# Editing a minibinder against the yeast RanBD1 domain

How can a small protein grip a surface where oily and charged groups lie side by side? This site on the RanBD1 domain of Saccharomyces cerevisiae Ran-specific GTPase-activating protein 1 mixes aromatic rings with lysine, arginine and glutamate along its strands, next to a largely polar loop. A binder has to cover nonpolar surface without leaving buried polar groups unpaired.

Target sequence: HFEPVVHLEKVDVKTMEEDEEVLYKVRAKLFRFDADAKEWKERGTGDCKFLKNKKTNKVRILMRRDKTLKICANHIIAPEYTLKPNVGSDRSWVYACTADIAEGEAEAFTFAIRFGSKENADKFKEEFEKAQEINKK

Starting minibinder, 72 residues: MSPLERLRRMAESTLRELSRRGAEAKAAGTPEGRRERRELRRIAQRVIAYTAERGIIFALPDALWPTADDDQ

Predicted complex (target, then binder):
């Protein structure tokens, strides 16, 4: 039996990381505040990456849900965002995001993001603030 | 102090107490503790909803977020 060698490129996984540098990665749980229901809803669990675009020099958060790999956070780490602590937690941050494009169109969300440890939360804040400085340009 | 700042402080105090009780219930590791945590979560969500309507945003304390073990 002669094997035909007609290959389509099997999978072209467009992660958009080809033009980006991973500055930071941490496991997190992401929640969003549902303004209509007035309650927090889980939005995703997975790796939260800070990606710097090599062409534009802008740093964004990209987070994908475990298993499905659907994007659950995609936004520039804007200099005006402020990480606020939350009552009863030393391993989470709350911040208002004015333009997340995880669903394609820009949406405003208030996010809560929780980490496995205080150490991870502290490092996240440090890296977040570094990314904000990069984005000021 | 303004009425809004008084509300914020009262809500913070309430959420801290709910958090403390939730942590104790979680540490117990019993069906009774899981039921208590669910009730404390419901109370916390009502506080969060009330303050959110007035422009004050809190998230759930760590001890009160749902886990797979807590849900039926």
């Amino acid at each position: 039996h002669f094997e035909p060698v007609v290959h389509l490129e099997k999978v072209d996984v467009k992660t958009m990381e080809e033009d980006e540098e991973v500055l930071y990665k941490v496991r997190a749980k992401l929640f969003r505040f549902d303004a209509d229901a007035k309650e927090w809803k889980e939005r995703g669990t997975g790796d939260c990456k800070f990606l710097k675009n090599k062409k534009t020099n802008k740093v964004r958060i990209l987070m994908r849900r475990d298993k499905t790999l659907k994007i659950c956070a995609n936004h520039i780490i804007a200099p005006e965002y402020t990480l606020k602590p939350n009552v009863g937690s030393d391993r989470s941050w709350v911040y208002a995001c004015t333009a997340d494009i995880a669903e394609g169109e820009a949406e405003a969300f208030t996010f809560a993001i929780r980490f496995g440890s205080k150490e991870n939360a502290d490092k996240f804040k440090e890296e977040f603030e570094k990314a904000q400085e990069i984005n000021k340009k | 102090m303004s009425p809004l700042e008084r509300l914020r402080r009262m809500a913070e105090s309430t959420l801290r107490e709910l958090s403390r009780r939730g942590a104790e219930a979680k540490a117990a590791g019993t069906p009774e503790g899981r039921r208590e945590r669910r009730e404390l979560r419901r109370i916390a969500q009502r506080v969060i909803a009330y303050t959110a309507e007035r422009g004050i945003i809190f998230a759930l304390p760590d001890a009160l977020w749902p886990t797979a073990d807590d849900d039926q």

All structures and binding outcomes here are computed, and none has been measured.

At the start, the binder meets the target with two helices and a long loop. Each design is made from, and compared with, the best so far, called the working design. Target residues are labelled as such, and all others belong to the binder.

## Q45N/L60M/W65V

Q45, in helix 2, grazes target K38, E39 and W40. In the loop, L60 makes a backbone hydrogen bond to target N86, and W65 lies against target F31, W40 and R114.

The design ranks worse and is dropped. M60 keeps the bond and N45 remains a light contact, but V65 reaches only target F31. Losing the broad indole ring may be the cost, though no edit is isolated.

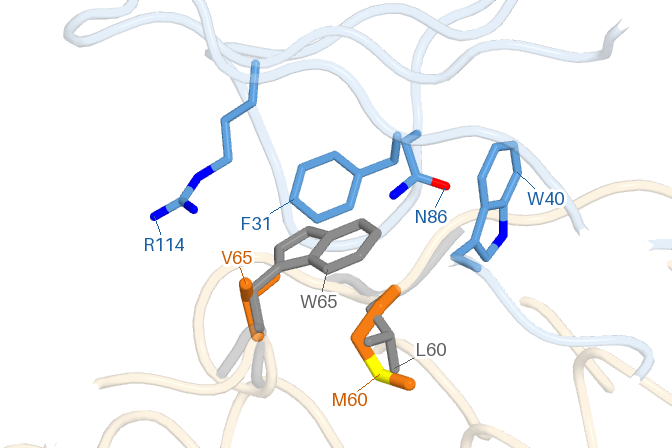
W65V and L60M near target F31, W40, N86 and R114, with old side chains gray, new ones orange and target residues blue. The close-ups each come from a single predicted structure, whose polar contacts are dashed; a bond that most other predictions lack is treated as absent in the text.

## Q45N/I57P/A59G

Q45 only skims the target, I57 brushes target F33, W40 and T110, and A59 rests on target W40 while its backbone bonds to target N86.

This combination ranks better and becomes the working design. N45 settles against target E39, P57 lightly meets target V94 and T110, and G59 keeps the backbone bond. L60 now covers target W40. Proline's rigidity and glycine's small size may help seat the loop, but the credit cannot be divided.

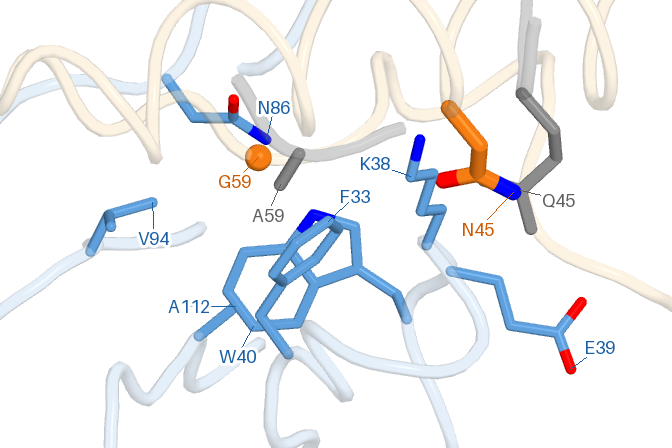
A59G and Q45N with target F33, K38, E39, W40 and N86.

## N45R/W65Q

N45 sits against target E39, while W65 spans target F31, W40, A112 and R114.

The pair ranks far worse and is discarded. No reliable complex is predicted, so crowding by arginine and loss of aromatic packing are only possibilities.

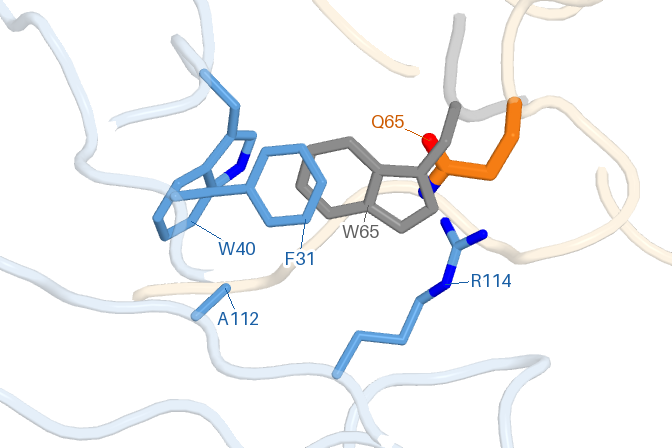
W65Q with target F31, W40, A112 and R114.

## E12Y/A52L

E12, in helix 1, touches target V87, and A52, in helix 2, touches target F33.

Together the edits are predicted to be helpful, and both are kept. Y12 stays on target V87, L52 reaches target T110 as well as F33, and N45 gains a hydrogen bond to the backbone of target W40. The larger side chains plausibly bury more nonpolar surface.

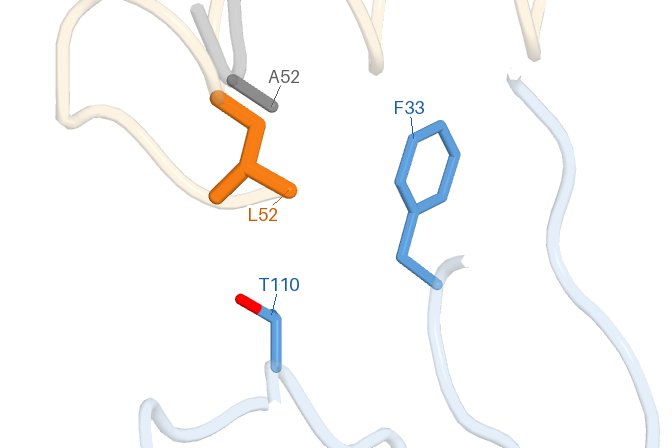
A52L with target F33 and T110.

## A49W/E53Q/D62Y

In helix 2, A49 contacts target F33 and K38, and E53 grazes that lysine. In the loop, D62 hydrogen-bonds to target G88 and S89 and forms a salt bridge with target R91.

The result ranks worse, so the working design stands. W49 keeps alanine's partners, while Q53 has none. Y62 hydrogen-bonds to target R91, its backbone bond shifts to target V87, and G59 loses its bond to target N86. The missing charge pair and rearranged loop may be responsible.

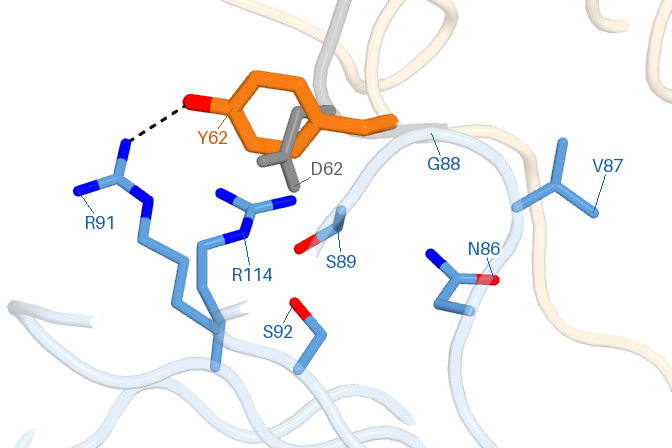
D62Y with target V87, G88, S89, R91 and R114.

## S19Y/N45Y

S19, in helix 1, just reaches target G88. N45 lies against target E39 and bonds to the backbone of target W40.

These edits are predicted to be very harmful and are dropped. The binder can no longer be placed with confidence. One or both rings may be too bulky.

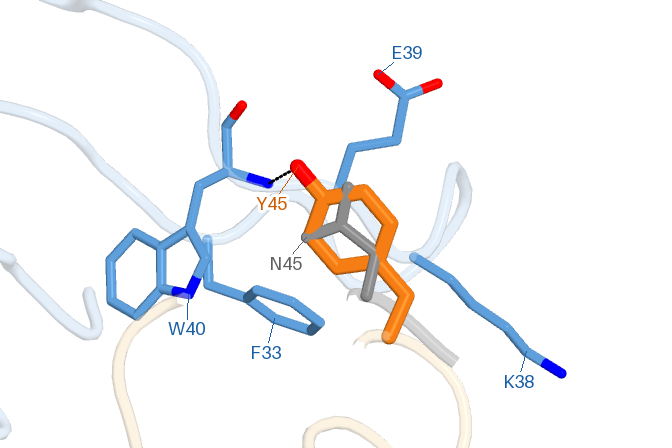
N45Y with target F33, K38, E39 and W40.

## K26L/N45Q

K26, in helix 1, has no lasting target contact, whereas N45 engages target E39 and W40.

The design ranks worse and is set aside. Q45 keeps asparagine's interactions, yet packing is lost between A49 and target F33, L60 and target W40, and W65 and target R114. Glutamine's extra methylene may nudge the binder out of position.

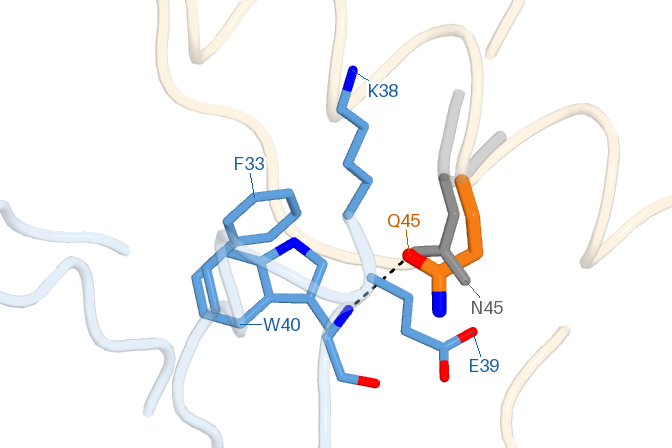
N45Q with target F33, K38, E39 and W40.

## S19Q/W65Q

S19 brushes target G88, and W65 covers target F31, W40 and R114.

The pair is predicted to be harmless but offers no gain, and is not kept. Q65 makes only glancing contacts, while Q19 lies against target V87 and G88. That new packing may offset the lost ring.

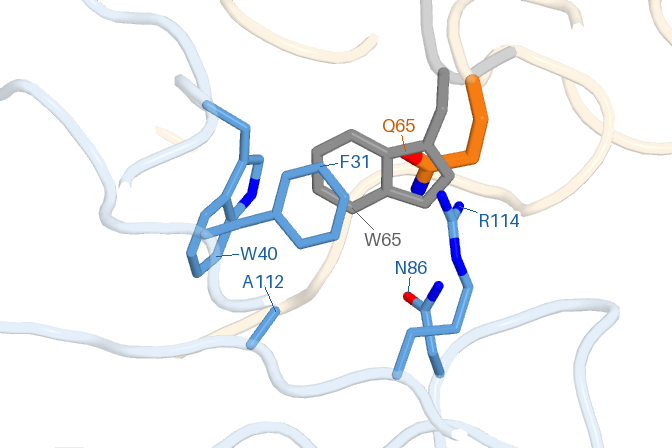
W65Q with target F31, W40, N86, A112 and R114.

## N45R/F58Y/G59A

N45 engages target E39 and W40. F58 touches target V87 and makes a backbone bond to target W40, as G59 does to target N86.

This design ranks far worse and is rejected. The backbone bonds at 58 and 59 survive, and A59 touches target W40, but R45 finds no steady partner. I48 leaves target F33 and W40, and A49 leaves target F33, suggesting that helix 2 is unseated.

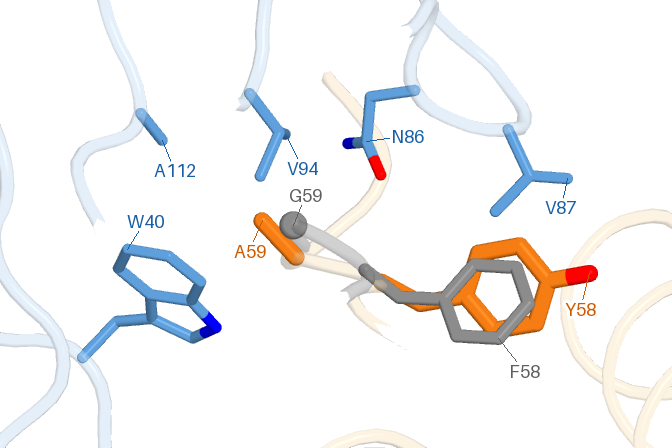
G59A and F58Y with target W40, N86 and V87.

## G22A/D71L

Neither G22, in helix 1, nor D71, near the loop's end, holds a steady target contact.

The design ranks slightly better, and both edits carry forward. A22 stays off the interface, but L71 lies against target R27, A28, F115 and G116. D69 and D70 form salt bridges with target R91 and K29, respectively. Leucine may anchor the tail and so position these acids.

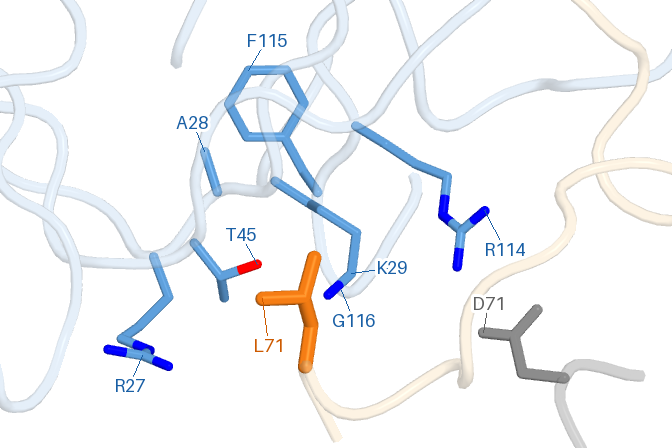
D71L with target R27, A28, K29, F115 and G116, the old binder overlaid on the new pose.

## P57Y/G59A/W65Q

P57 skims target K84, V94 and T110, G59 bonds to target N86, and W65 covers target F31, W40, A112 and R114.

Predicted to be very harmful, these edits are discarded. There is no dependable pose to inspect, though the loop may have lost both its shape and its aromatic packing.

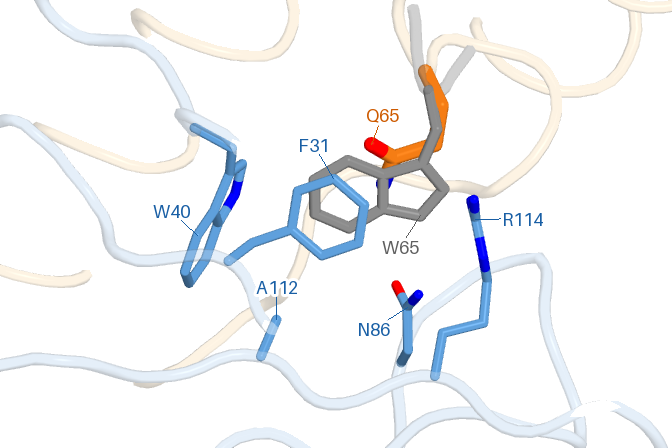
W65Q with target F31, W40, N86, A112 and R114.

## M10E/P31A

M10, in helix 1, and P31, in helix 2, lie off the interface.

The ranking stays about the same, and the working design is unchanged. Neither new residue reaches the target, which probably explains the small effect, although L71 loses contact with target R27.

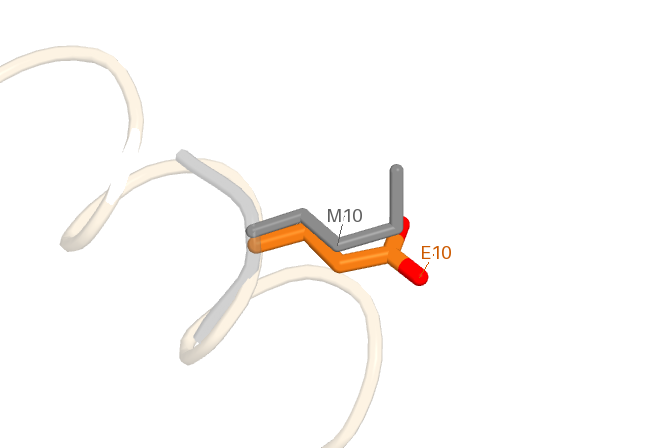
M10E, with no target residue close enough to draw.

## M10E/R46A

Like M10, R46 in helix 2 has no steady target partner.

The pair is predicted to be harmless, without benefit, and is not adopted. Neither replacement contacts the target. A salt bridge from E53 to target K38 disappears, suggesting that it contributes little.

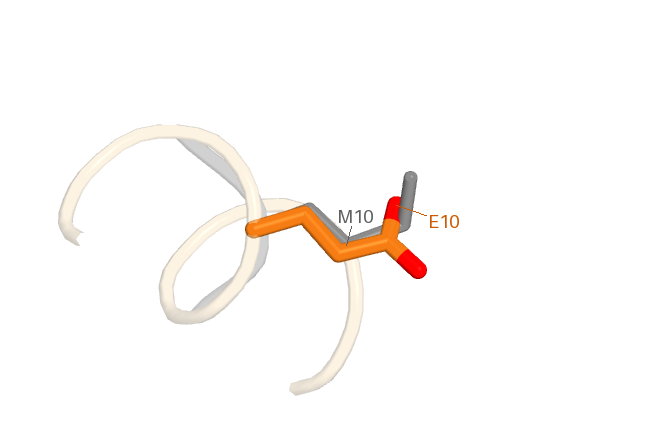
M10E, with no target residue nearby.

## A23E/P31A

A23, in helix 1, and P31 both lack lasting contact with the target.

This pair ranks slightly better and enters the working design. The new residues also stay off the target, so contacts do not explain the gain.

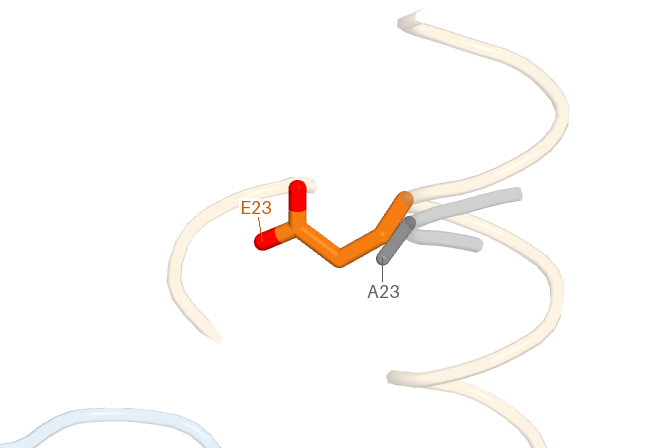
A23E, with no target residue close enough to show.

## N45R/G59A/L71D

N45 engages target E39 and W40, G59 bonds to target N86, and L71 rests on target A28, K29, R114 and F115.

The design ranks far worse and is dropped. R45 forms a salt bridge with target E39 but loses the bond to target W40. A59 touches that tryptophan, D71 detaches, and I48 and A49 lose their aromatic partners. The new charge pair apparently cannot repay these losses.

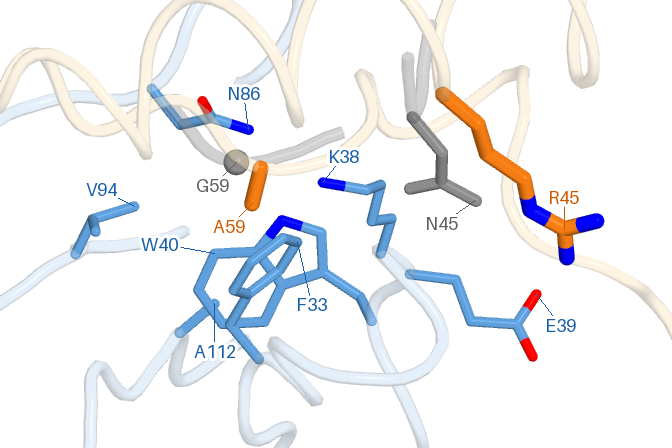
G59A and N45R with target F33, E39, W40 and N86.

## Y12V/A68W

Y12 leans on target V87, and A68, in the loop, grazes target K29.

The edits are predicted to be harmless but no improvement, so neither is kept. V12 still contacts target V87, suggesting that a ring is unnecessary there. W68, for all its size, only brushes target K29.

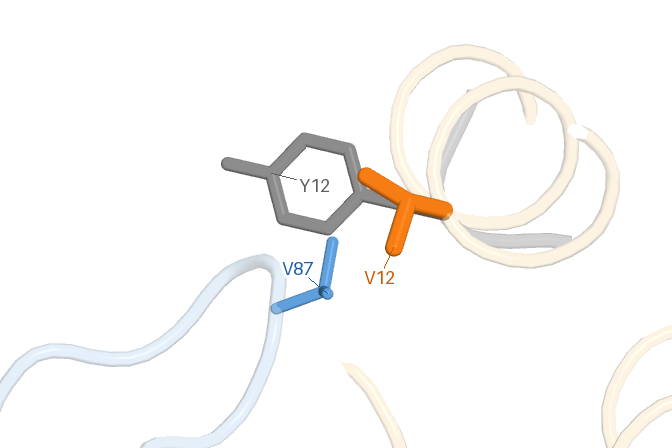
Y12V with target V87.

## E17R/N45Q

E17, in helix 1, is off the interface, while N45 contacts target E39 and the backbone of target W40.

The result ranks far worse and is rejected. R17 finds no partner and Q45 preserves the local interactions, but I48 and A49 leave target F33, and D62 loses a salt bridge to target R114. The longer amide may again displace helix 2, though E17R could add to the damage.

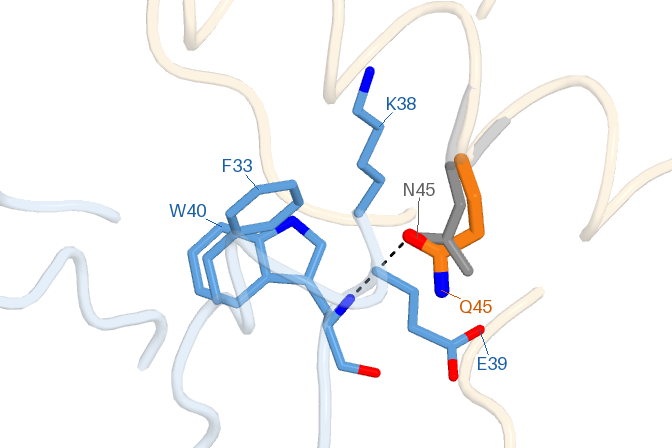
N45Q with target F33, K38, E39 and W40.

## G59A/L71D

G59 bonds through its backbone to target N86, and L71 lies on target A28, K29, R114 and F115.

The pair ranks worse and is not kept. A59 keeps the bond and touches target W40, D71 lets go, and D62 loses its salt bridge to target R114. A loosened tail or a crowded loop could be the cause. The same edits fare far worse with N45R, which points to a separate penalty for that arginine.

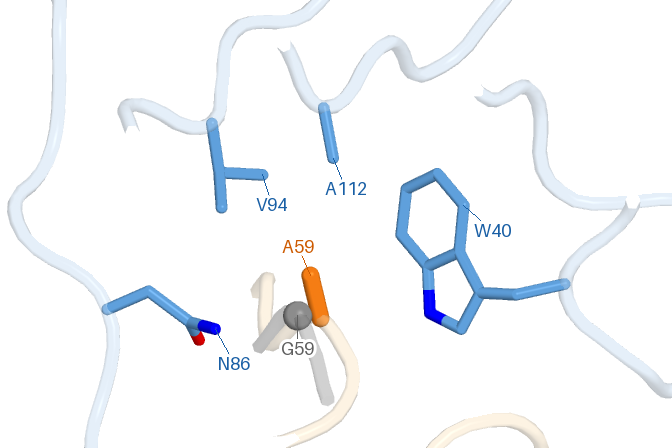
G59A with target W40, N86, V94 and A112.

## The resulting design

The best design overall carries E12Y/G22A/A23E/P31A/Q45N/A52L/I57P/A59G/D71L. It ranks far better than the start, and its interface is predicted with confidence.

Final sequence: MSPLERLRRMAYSTLRELSRRAEEAKAAGTAEGRRERRELRRIANRVIAYTLERGIPFGLPDALWPTADDLQ

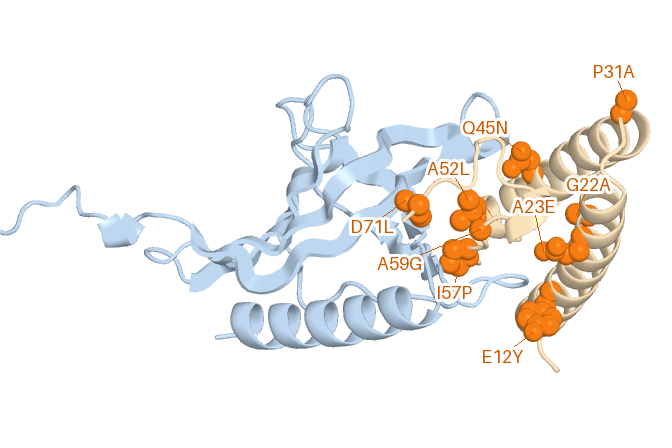
The final complex, with the target pale blue, the binder pale orange and side chains that differ from the start as orange spheres.

## What this target wants

The predictions favor nonpolar side chains at 48, 49 and 52 over target F33 and its neighbors, with Y12 and L15 on target V87. At 45 they favor asparagine, a short amide that bonds to the backbone of target W40. Every design that replaces it with glutamine, arginine or tyrosine ranks lower.

In the loop, they favor backbone bonds from 58 to target W40 and from 59 and 60 to target N86, with proline at 57 and glycine at 59. Aspartate at 62 pairs with target R91 and R114. Tryptophan at 65 covers target F31 and W40, although glutamine is tolerated alongside S19Q. Leucine at 71, beside the acidic D69 and D70, appears to add a modest anchor.

Since the edits come in groups, most of these preferences are inferences. The predictions argue against lengthening residue 45, restoring alanine at 59, removing the charge at 62, or giving up nonpolar contact at 65 or 71 without compensation.